The starting design was a 114-residue nanobody directed at a DUF3887 domain-containing protein from Roseovarius. None of the binders described here was made or assayed, so all structures and effects on binding are predictions.

Target sequence: MFRLFAALLSLLAVSLATPSTAQEPPESIFRDYEHMRSVMDDGMMNRKIVMLMRAFGASDEMTTEELQRLEAQVQALFPQPLETVEIVKSEKLGENWTREMYVYYSGIDYIYAFALFHTRPDAVIAVNFKFNTDPMALLAEF

Starting nanobody: DVQLQESGGGLVQAGGSLRLSCAASGSISDFYKMGWWRQAPGKEREFVARIIDGENTRLADSVKGRFTISIDSAENTLALQMNRLKPEDTAVYYCFARSYSRYWGQGTQVTVSS

Predicted starting complex, target first:
Amino acid sequence: MFRLFAALLSLLAVSLATPSTAQEPPESIFRDYEHMRSVMDDGMMNRKIVMLMRAFGASDEMTTEELQRLEAQVQALFPQPLETVEIVKSEKLGENWTREMYVYYSGIDYIYAFALFHTRPDAVIAVNFKFNTDPMALLAEF
Amino acid sequence: DVQLQESGGGLVQAGGSLRLSCAASGSISDFYKMGWWRQAPGKEREFVARIIDGENTRLADSVKGRFTISIDSAENTLALQMNRLKPEDTAVYYCFARSYSRYWGQGTQVTVSS
Repeated sequence: MFRLFAALLSLLAVSLATPSTAQEPPESIFRDYEHMRSVMDDGMMNRKIVMLMRAFGASDEMTTEELQRLEAQVQALFPQPLETVEIVKSEKLGENWTREMYVYYSGIDYIYAFALFHTRPDAVIAVNFKFNTDPMALLAEF
Repeated sequence: DVQLQESGGGLVQAGGSLRLSCAASGSISDFYKMGWWRQAPGKEREFVARIIDGENTRLADSVKGRFTISIDSAENTLALQMNRLKPEDTAVYYCFARSYSRYWGQGTQVTVSS
């Protein structure tokens, strides 16, 4: 028995069938800097790359399969969680924009991340996010 | 209440060109990221290109060197210039725009005949 239920929830049937009228849940939006960093550090250190990249908006550019392959590659390169994080560089762009580079490591196993974000009174919007084992690829963003 | 509308699709012979446009209700400057995905029959959606802050672009490897994404400030539209089209570019092309949420257009068909 279907539904008029989909018609009572028919805005939902229309919503499920018509993505142009339904908004997807927010990505790239964090309560504040601490929240963004907590999500970033957990994802990077524990190599949870699918969740990390989606939290930073990768669904706009990558399929689930592409993210899964990327996660497998990172986990193969870093089979154990990374234990240390440092901010390598932090730079303001005007009053409310920041670009930062981070390093995550255990011993001599390094991986780097870069974030460009907009700080609003009620949120932090991550506009760009990348990671790479080559720090020069990320330093070029400065 | 954001509405996106694609235009410029159609039938073209291999080697030809098309220019797609995506118009938004309101100003496109309200979106920090815009882009294009495509879906061929029987296949999953595939990323094509995106532009951040009107300048920072990324294109899928399969279209690099052939497609260009840009903002047309005079027309208040996102554009995708598609050159040297191949039959494998045949798909419905969807525009998206990102602010707090992501919004999609309804799609425009591109058919490349050999």

Residues are numbered sequentially along each chain, not by an antibody scheme. The nanobody sat over the target's acidic pair D60 and E61. Binder K33 formed salt bridges with both, R50 and R58 with E61, R102 with D60, and R98 with D60 and target E27. Binder W37, F47 and F96 packed around the pair, while Y32 and I52 rested on target strand residues I125 and V127, respectively. Framework E44 lay near the like-charged target E65.

## Variant 1: R50Y and R98H

Both substitutions replaced binder arginines, R50 paired with target E61 and R98 with E27 and D60. The variant came out far behind the starting design in the prediction and could not be placed reliably. Lost charge pairing is a plausible cause, though neither substitution can be blamed individually.

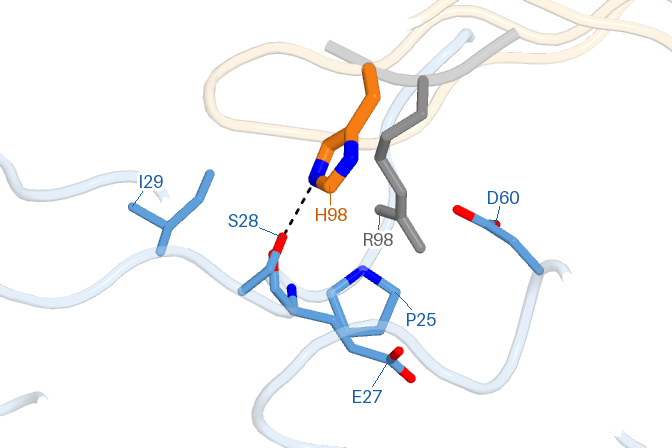
R98H is shown with target P25, E27, S28, I29 and D60, with the old side chain gray, the new one orange and target residues blue. The close-ups each come from a single predicted structure, whose polar contacts are dashed; the text follows the consensus of the predictions, so the two can differ.

## Variant 2: R50N

Binder R50, which lay against target E61 and formed a salt bridge with it, was changed alone. The prediction put this variant far behind, with no dependable pose. Short, neutral asparagine probably could not replace the reach and charge of arginine.

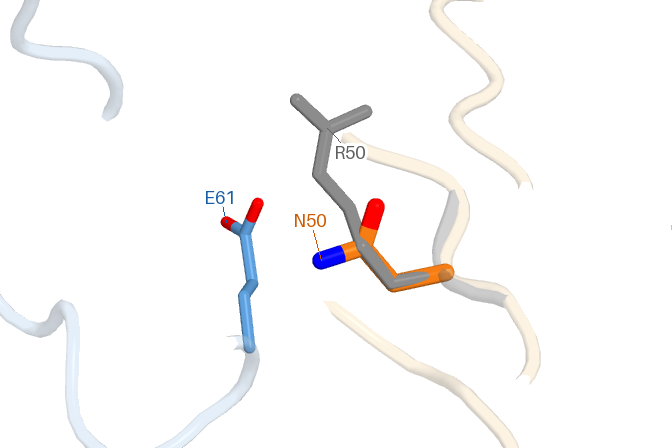
R50N is shown near target E61, with the variant laid onto the earlier design's pose.

## Variant 3: R98K and S101Y

In CDR3, R98 had bridged target E27 and D60, and S101 had touched Q23. The variant came out about level, and the starting design was retained. In a shifted pose, K98 paired with D60 but not E27, and Y101 still met Q23. Keeping a positive charge beside D60 may have been sufficient.

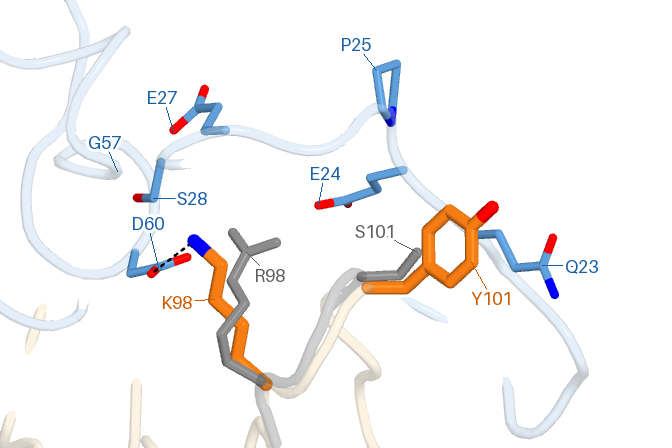
R98K and S101Y are shown with target residues including Q23, E27 and D60.

## Variant 4: E55F and Y100V

Binder E55 in CDR2 had no persistent target contact, and Y100 in CDR3 only grazed target P26 and I29. This pair came out ahead in the prediction and became the best design so far. The pose moved, but F55 remained free and V100 touched the same residues just as lightly, so the contacts do not explain the gain. Removing a negative charge near an acidic target may have helped.

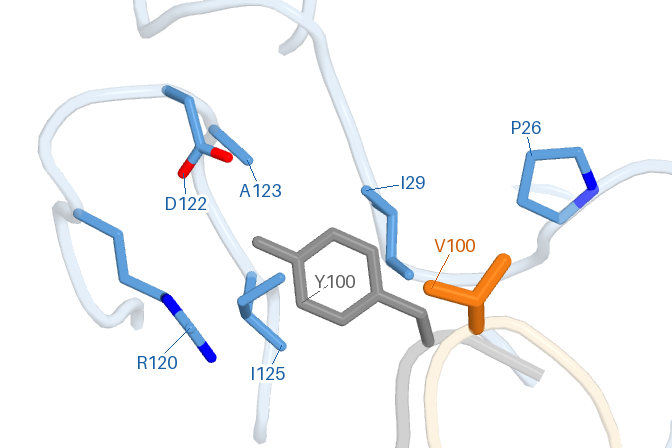
Y100V is shown with target residues including P26, I29 and I125.

## Variant 5: R58N and F96Y

Binder R58 had formed a salt bridge with target E61, and F96 had packed against D60. The variant fell behind the best design so far and was dropped. N58 hydrogen-bonded to E61, while Y96 kept the packing and added a hydrogen bond to the D60 backbone. These bonds perhaps failed to repay the lost ion pair, although the substitutions were not separated.

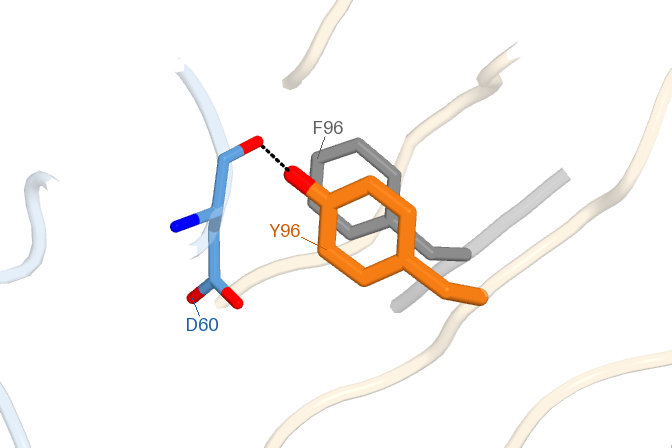
F96Y is shown beside target D60.

## Variant 6: R50K and F96K

Lysines replaced binder R50, the partner of target E61, and F96, which lay on D60. The result was far behind in the prediction, and no trustworthy pose emerged. Extra positive charge was thus no guarantee of improvement; losing the ring or crowding the neighboring arginines may have been costly.

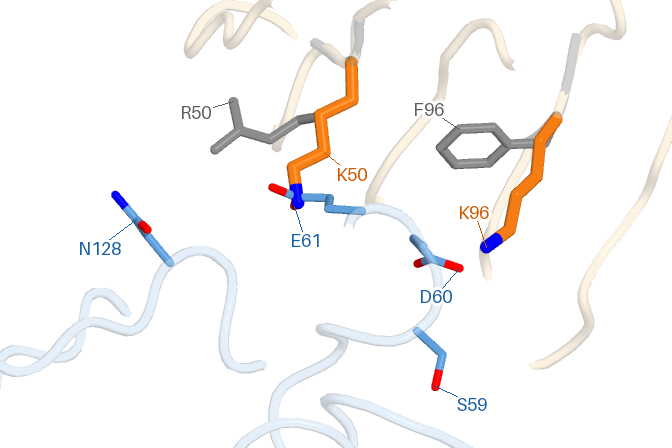
R50K and F96K are shown with target S59, D60, E61 and N128, with the variant laid onto the earlier design's pose.

## Variant 7: K33R and S101M

Binder K33 had paired with target D60 and E61 and hydrogen-bonded to the G57 backbone, while S101 brushed Q23. The prediction placed this variant ahead, making it the best design so far. In the adjusted pose, R33 kept the D60 salt bridge and hydrogen-bonded to S28 and the A126 backbone, and M101 lay against A22. Binder I52 also gained packing on N128, and R98 on D60. Arginine's branched tip may have tied these target segments together, though the credit belongs to the pair.

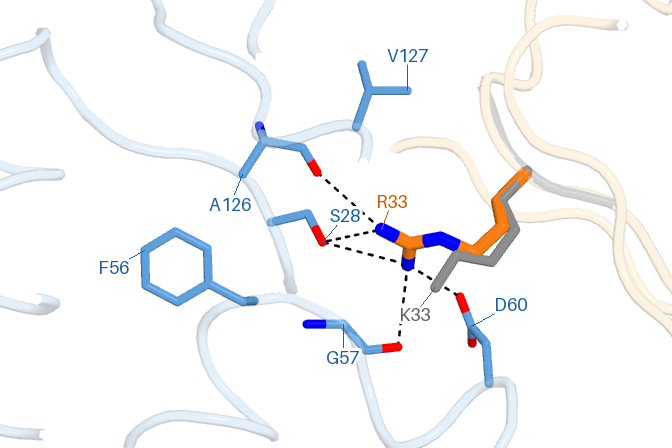
K33R is shown with target residues including S28, D60 and A126, with the old binder laid onto the new pose.

## Variant 8: R50M and R102L

Binder R50 had paired with target E61, and R102 with E24 and D60, besides hydrogen-bonding to the S59 backbone. The variant finished far behind in the prediction. M50 still lay against E61, but L102 scarcely reached D60, and the binder shifted. New contacts from binder D53 to V127 and R58 to N128 apparently could not offset the missing salt bridges.

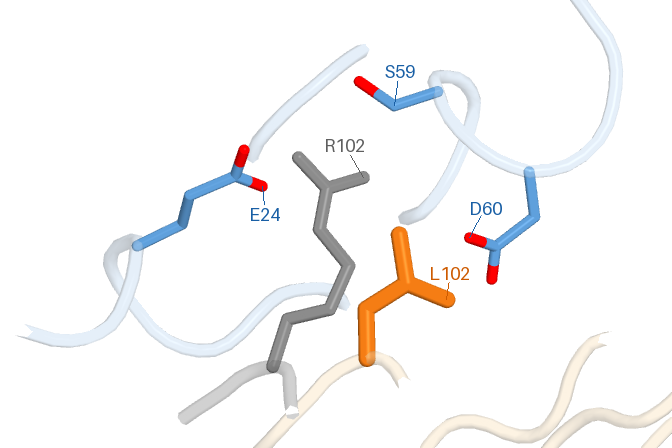
R102L is shown with target E24, S59 and D60.

## Variant 9: R50K and Y103H

Binder R50 had engaged target E61, and Y103 had rested on T21. This variant came out far behind, with its placement uncertain. Lysine preserves the charge, so its shorter reach, the loss of tyrosine packing, or both might have been responsible.

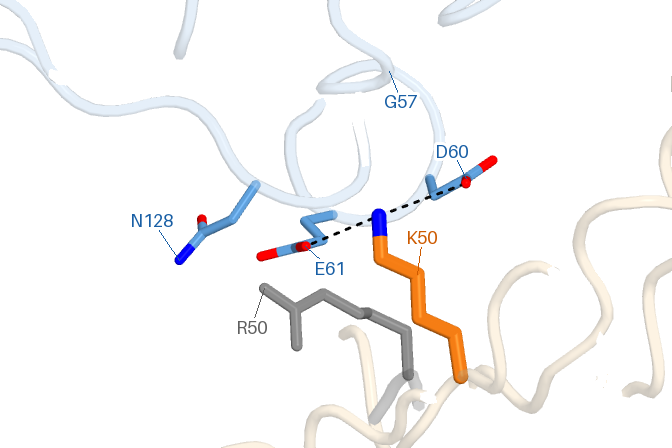
R50K is shown with target G57, D60, E61 and N128.

## Variant 10: R33T and F96L

Binder R33 had linked target S28, D60 and A126, and F96 had packed on D60. The prediction left this variant far behind and gave no credible pose. Both replacements were smaller, and together they probably stripped too much support from around D60.

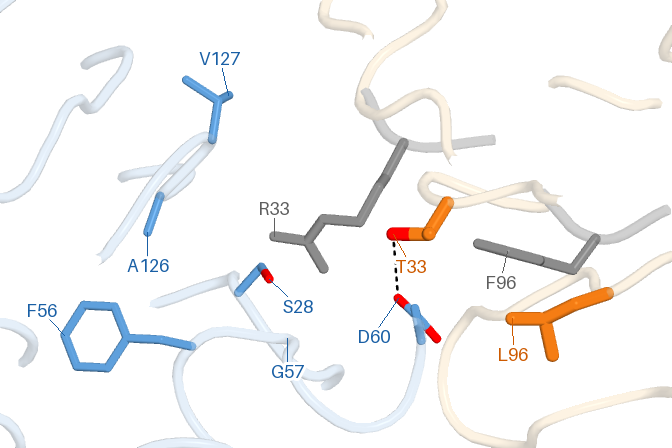
R33T and F96L are shown with target residues including S28, D60 and A126.

## Variant 11: R102G

This substitution removed the binder side chain that joined target E24, D60 and the S59 backbone. The variant landed far behind in the prediction. G102 made only a backbone hydrogen bond with E24, while binder M101 and Y103 gained packing on P25 and Q23, respectively. The arginine's polar network seems to have been worth much more.

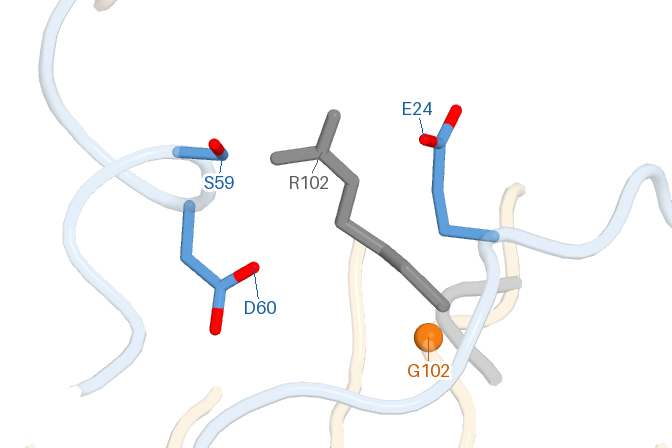
R102G is shown with target E24, S59 and D60.

## Variant 12: D53Q

Binder D53 in CDR2 had made only glancing contact with target W97 and V127. The variant came out far ahead in the prediction and was carried forward as the best design so far. Q53 had no lasting target contact, but nearby F55 now packed on target W97 and L116. The benefit therefore looks indirect: removing a carboxylate beside this hydrophobic patch may have let the loop settle onto it.

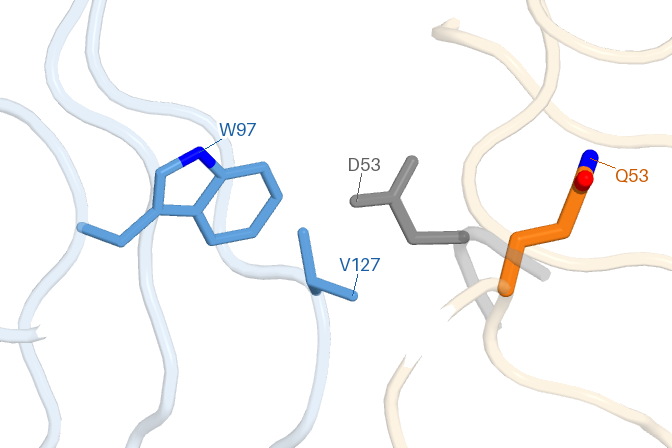
D53Q is shown with target W97 and V127.

## Variant 13: R50K

Binder R50, still paired with target E61, was changed to lysine alone. The two designs came out about even, and arginine was kept. K50 preserved the salt bridge, suggesting that a long, positive side chain sufficed here. The setbacks in variants 6 and 9 may therefore have reflected the accompanying substitutions or the earlier backgrounds.

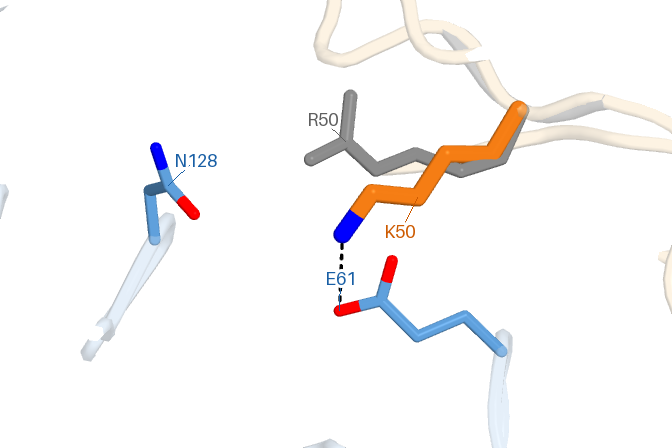
R50K is shown with target E61 and N128, with the old binder laid onto the new pose.

## Variant 14: F96Y and R102Y

Tyrosines replaced binder F96, which lay on target D60, and R102, which engaged E24, S59 and D60. The pair came out far behind in the prediction. Both rings packed on D60, with Y96 hydrogen-bonding to its backbone and Y102 to that of G57. The pose shifted, and binder R98 took over the S28 and A126 hydrogen bonds from R33. Losing the R102 salt bridges probably contributed.

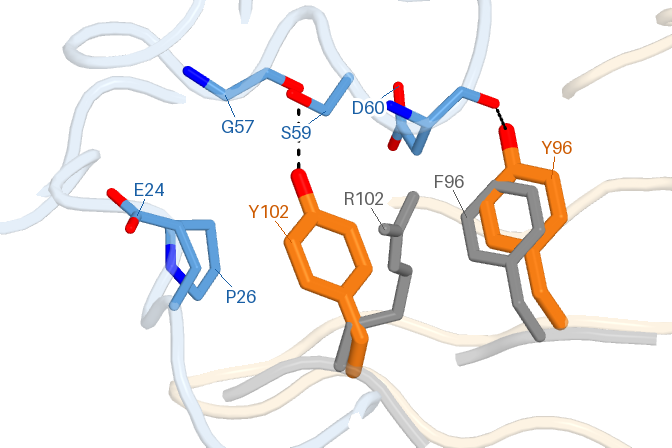
R102Y and F96Y are shown with target E24, P26, G57, S59 and D60.

## Variant 15: R102F

Binder R102, the partner of target E24, S59 and D60, was changed alone to phenylalanine. The prediction put it behind the best design so far. F102 packed on D60, binder Y32 gained a hydrogen bond to R120, and R98 lost its packing on E27. A ring apparently offered some contact but could not replace the charge.

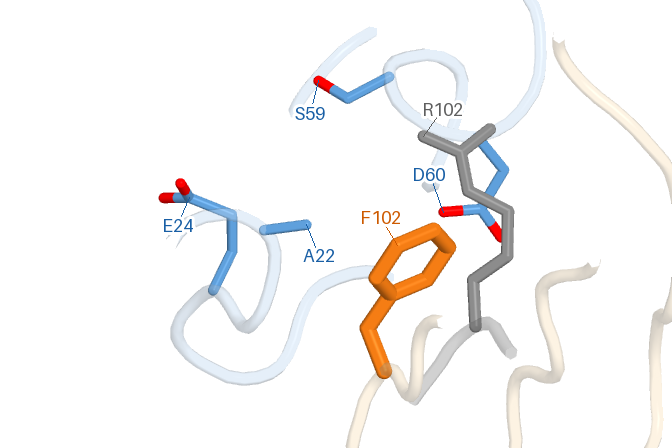
R102F is shown with target A22, E24, S59 and D60.

## Variant 16: Y32L and M101V

Binder Y32 had covered target W97, I125 and V127 and hydrogen-bonded to H118, while M101 lay on P26. This variant trailed far behind in the prediction. L32 retained only V127, and V101 made no consistent contact. As the pose moved, binder R33 lost its hydrogen bonds to S28 and A126, and R102 its salt bridge with E24. Reduced packing may thus have unsettled the polar contacts too.

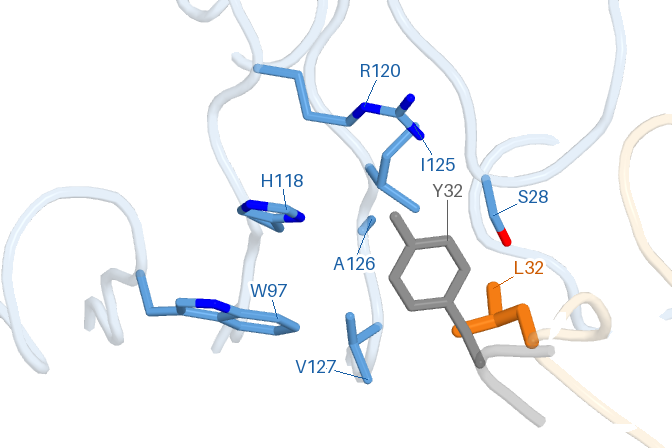
Y32L is shown with target residues including W97, H118, I125 and V127.

## Variant 17: F55S and R102Y

Binder F55 had packed on target W97 and L116, and R102 had engaged E24, S59 and D60. The variant came out far behind, and the prediction settled on no convincing pose. Weakening a hydrophobic and a charged anchor together was the likely cause.

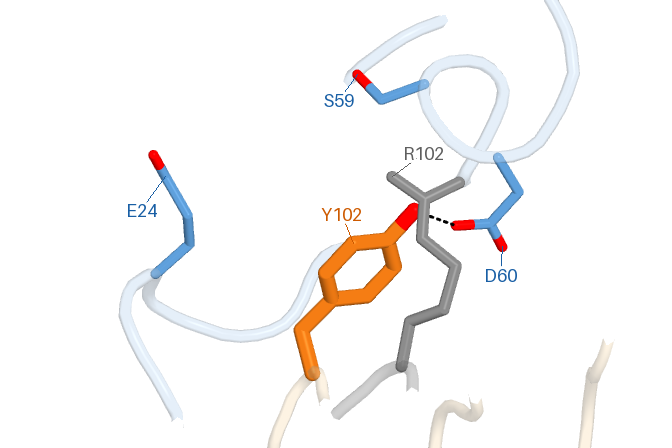
R102Y is shown with target E24, S59 and D60.

## The resulting design

The overall best was variant 12, carrying K33R, D53Q, E55F, Y100V and S101M. It came out far ahead of the starting design, with a confidently predicted interface.

Final nanobody: DVQLQESGGGLVQAGGSLRLSCAASGSISDFYRMGWWRQAPGKEREFVARIIQGFNTRLADSVKGRFTISIDSAENTLALQMNRLKPEDTAVYYCFARSVMRYWGQGTQVTVSS

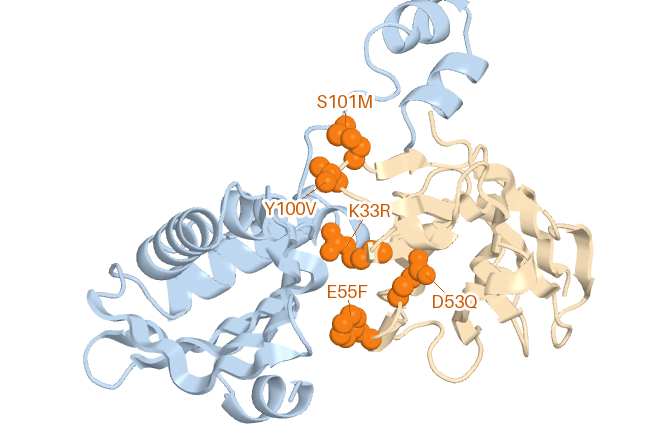
The whole final complex is shown with the target pale blue, the binder pale orange and side chains that differ from the start as orange spheres.

The predictions favored long, positive side chains around target D60 and E61: arginine at binder positions 33, 58 and 102, and arginine or lysine at 50 and probably 98. Single substitutions supported this most directly at 50 and 102. Aromatic W37, F47 and F96 framed the acidic pair, although W37 and F47 were never varied.

The target's strands were best matched by aromatic Y32 and F55 with hydrophobic I52, together covering W97, L116, I125 and V127, while binder V100 and M101 lay on target P26. Neutral glutamine was strongly preferred to aspartate at binder position 53. The predictions argued against acidic residues in this part of CDR2, against shrinking the aromatic contacts, and against trading salt bridges for neutral hydrogen bonds or packing.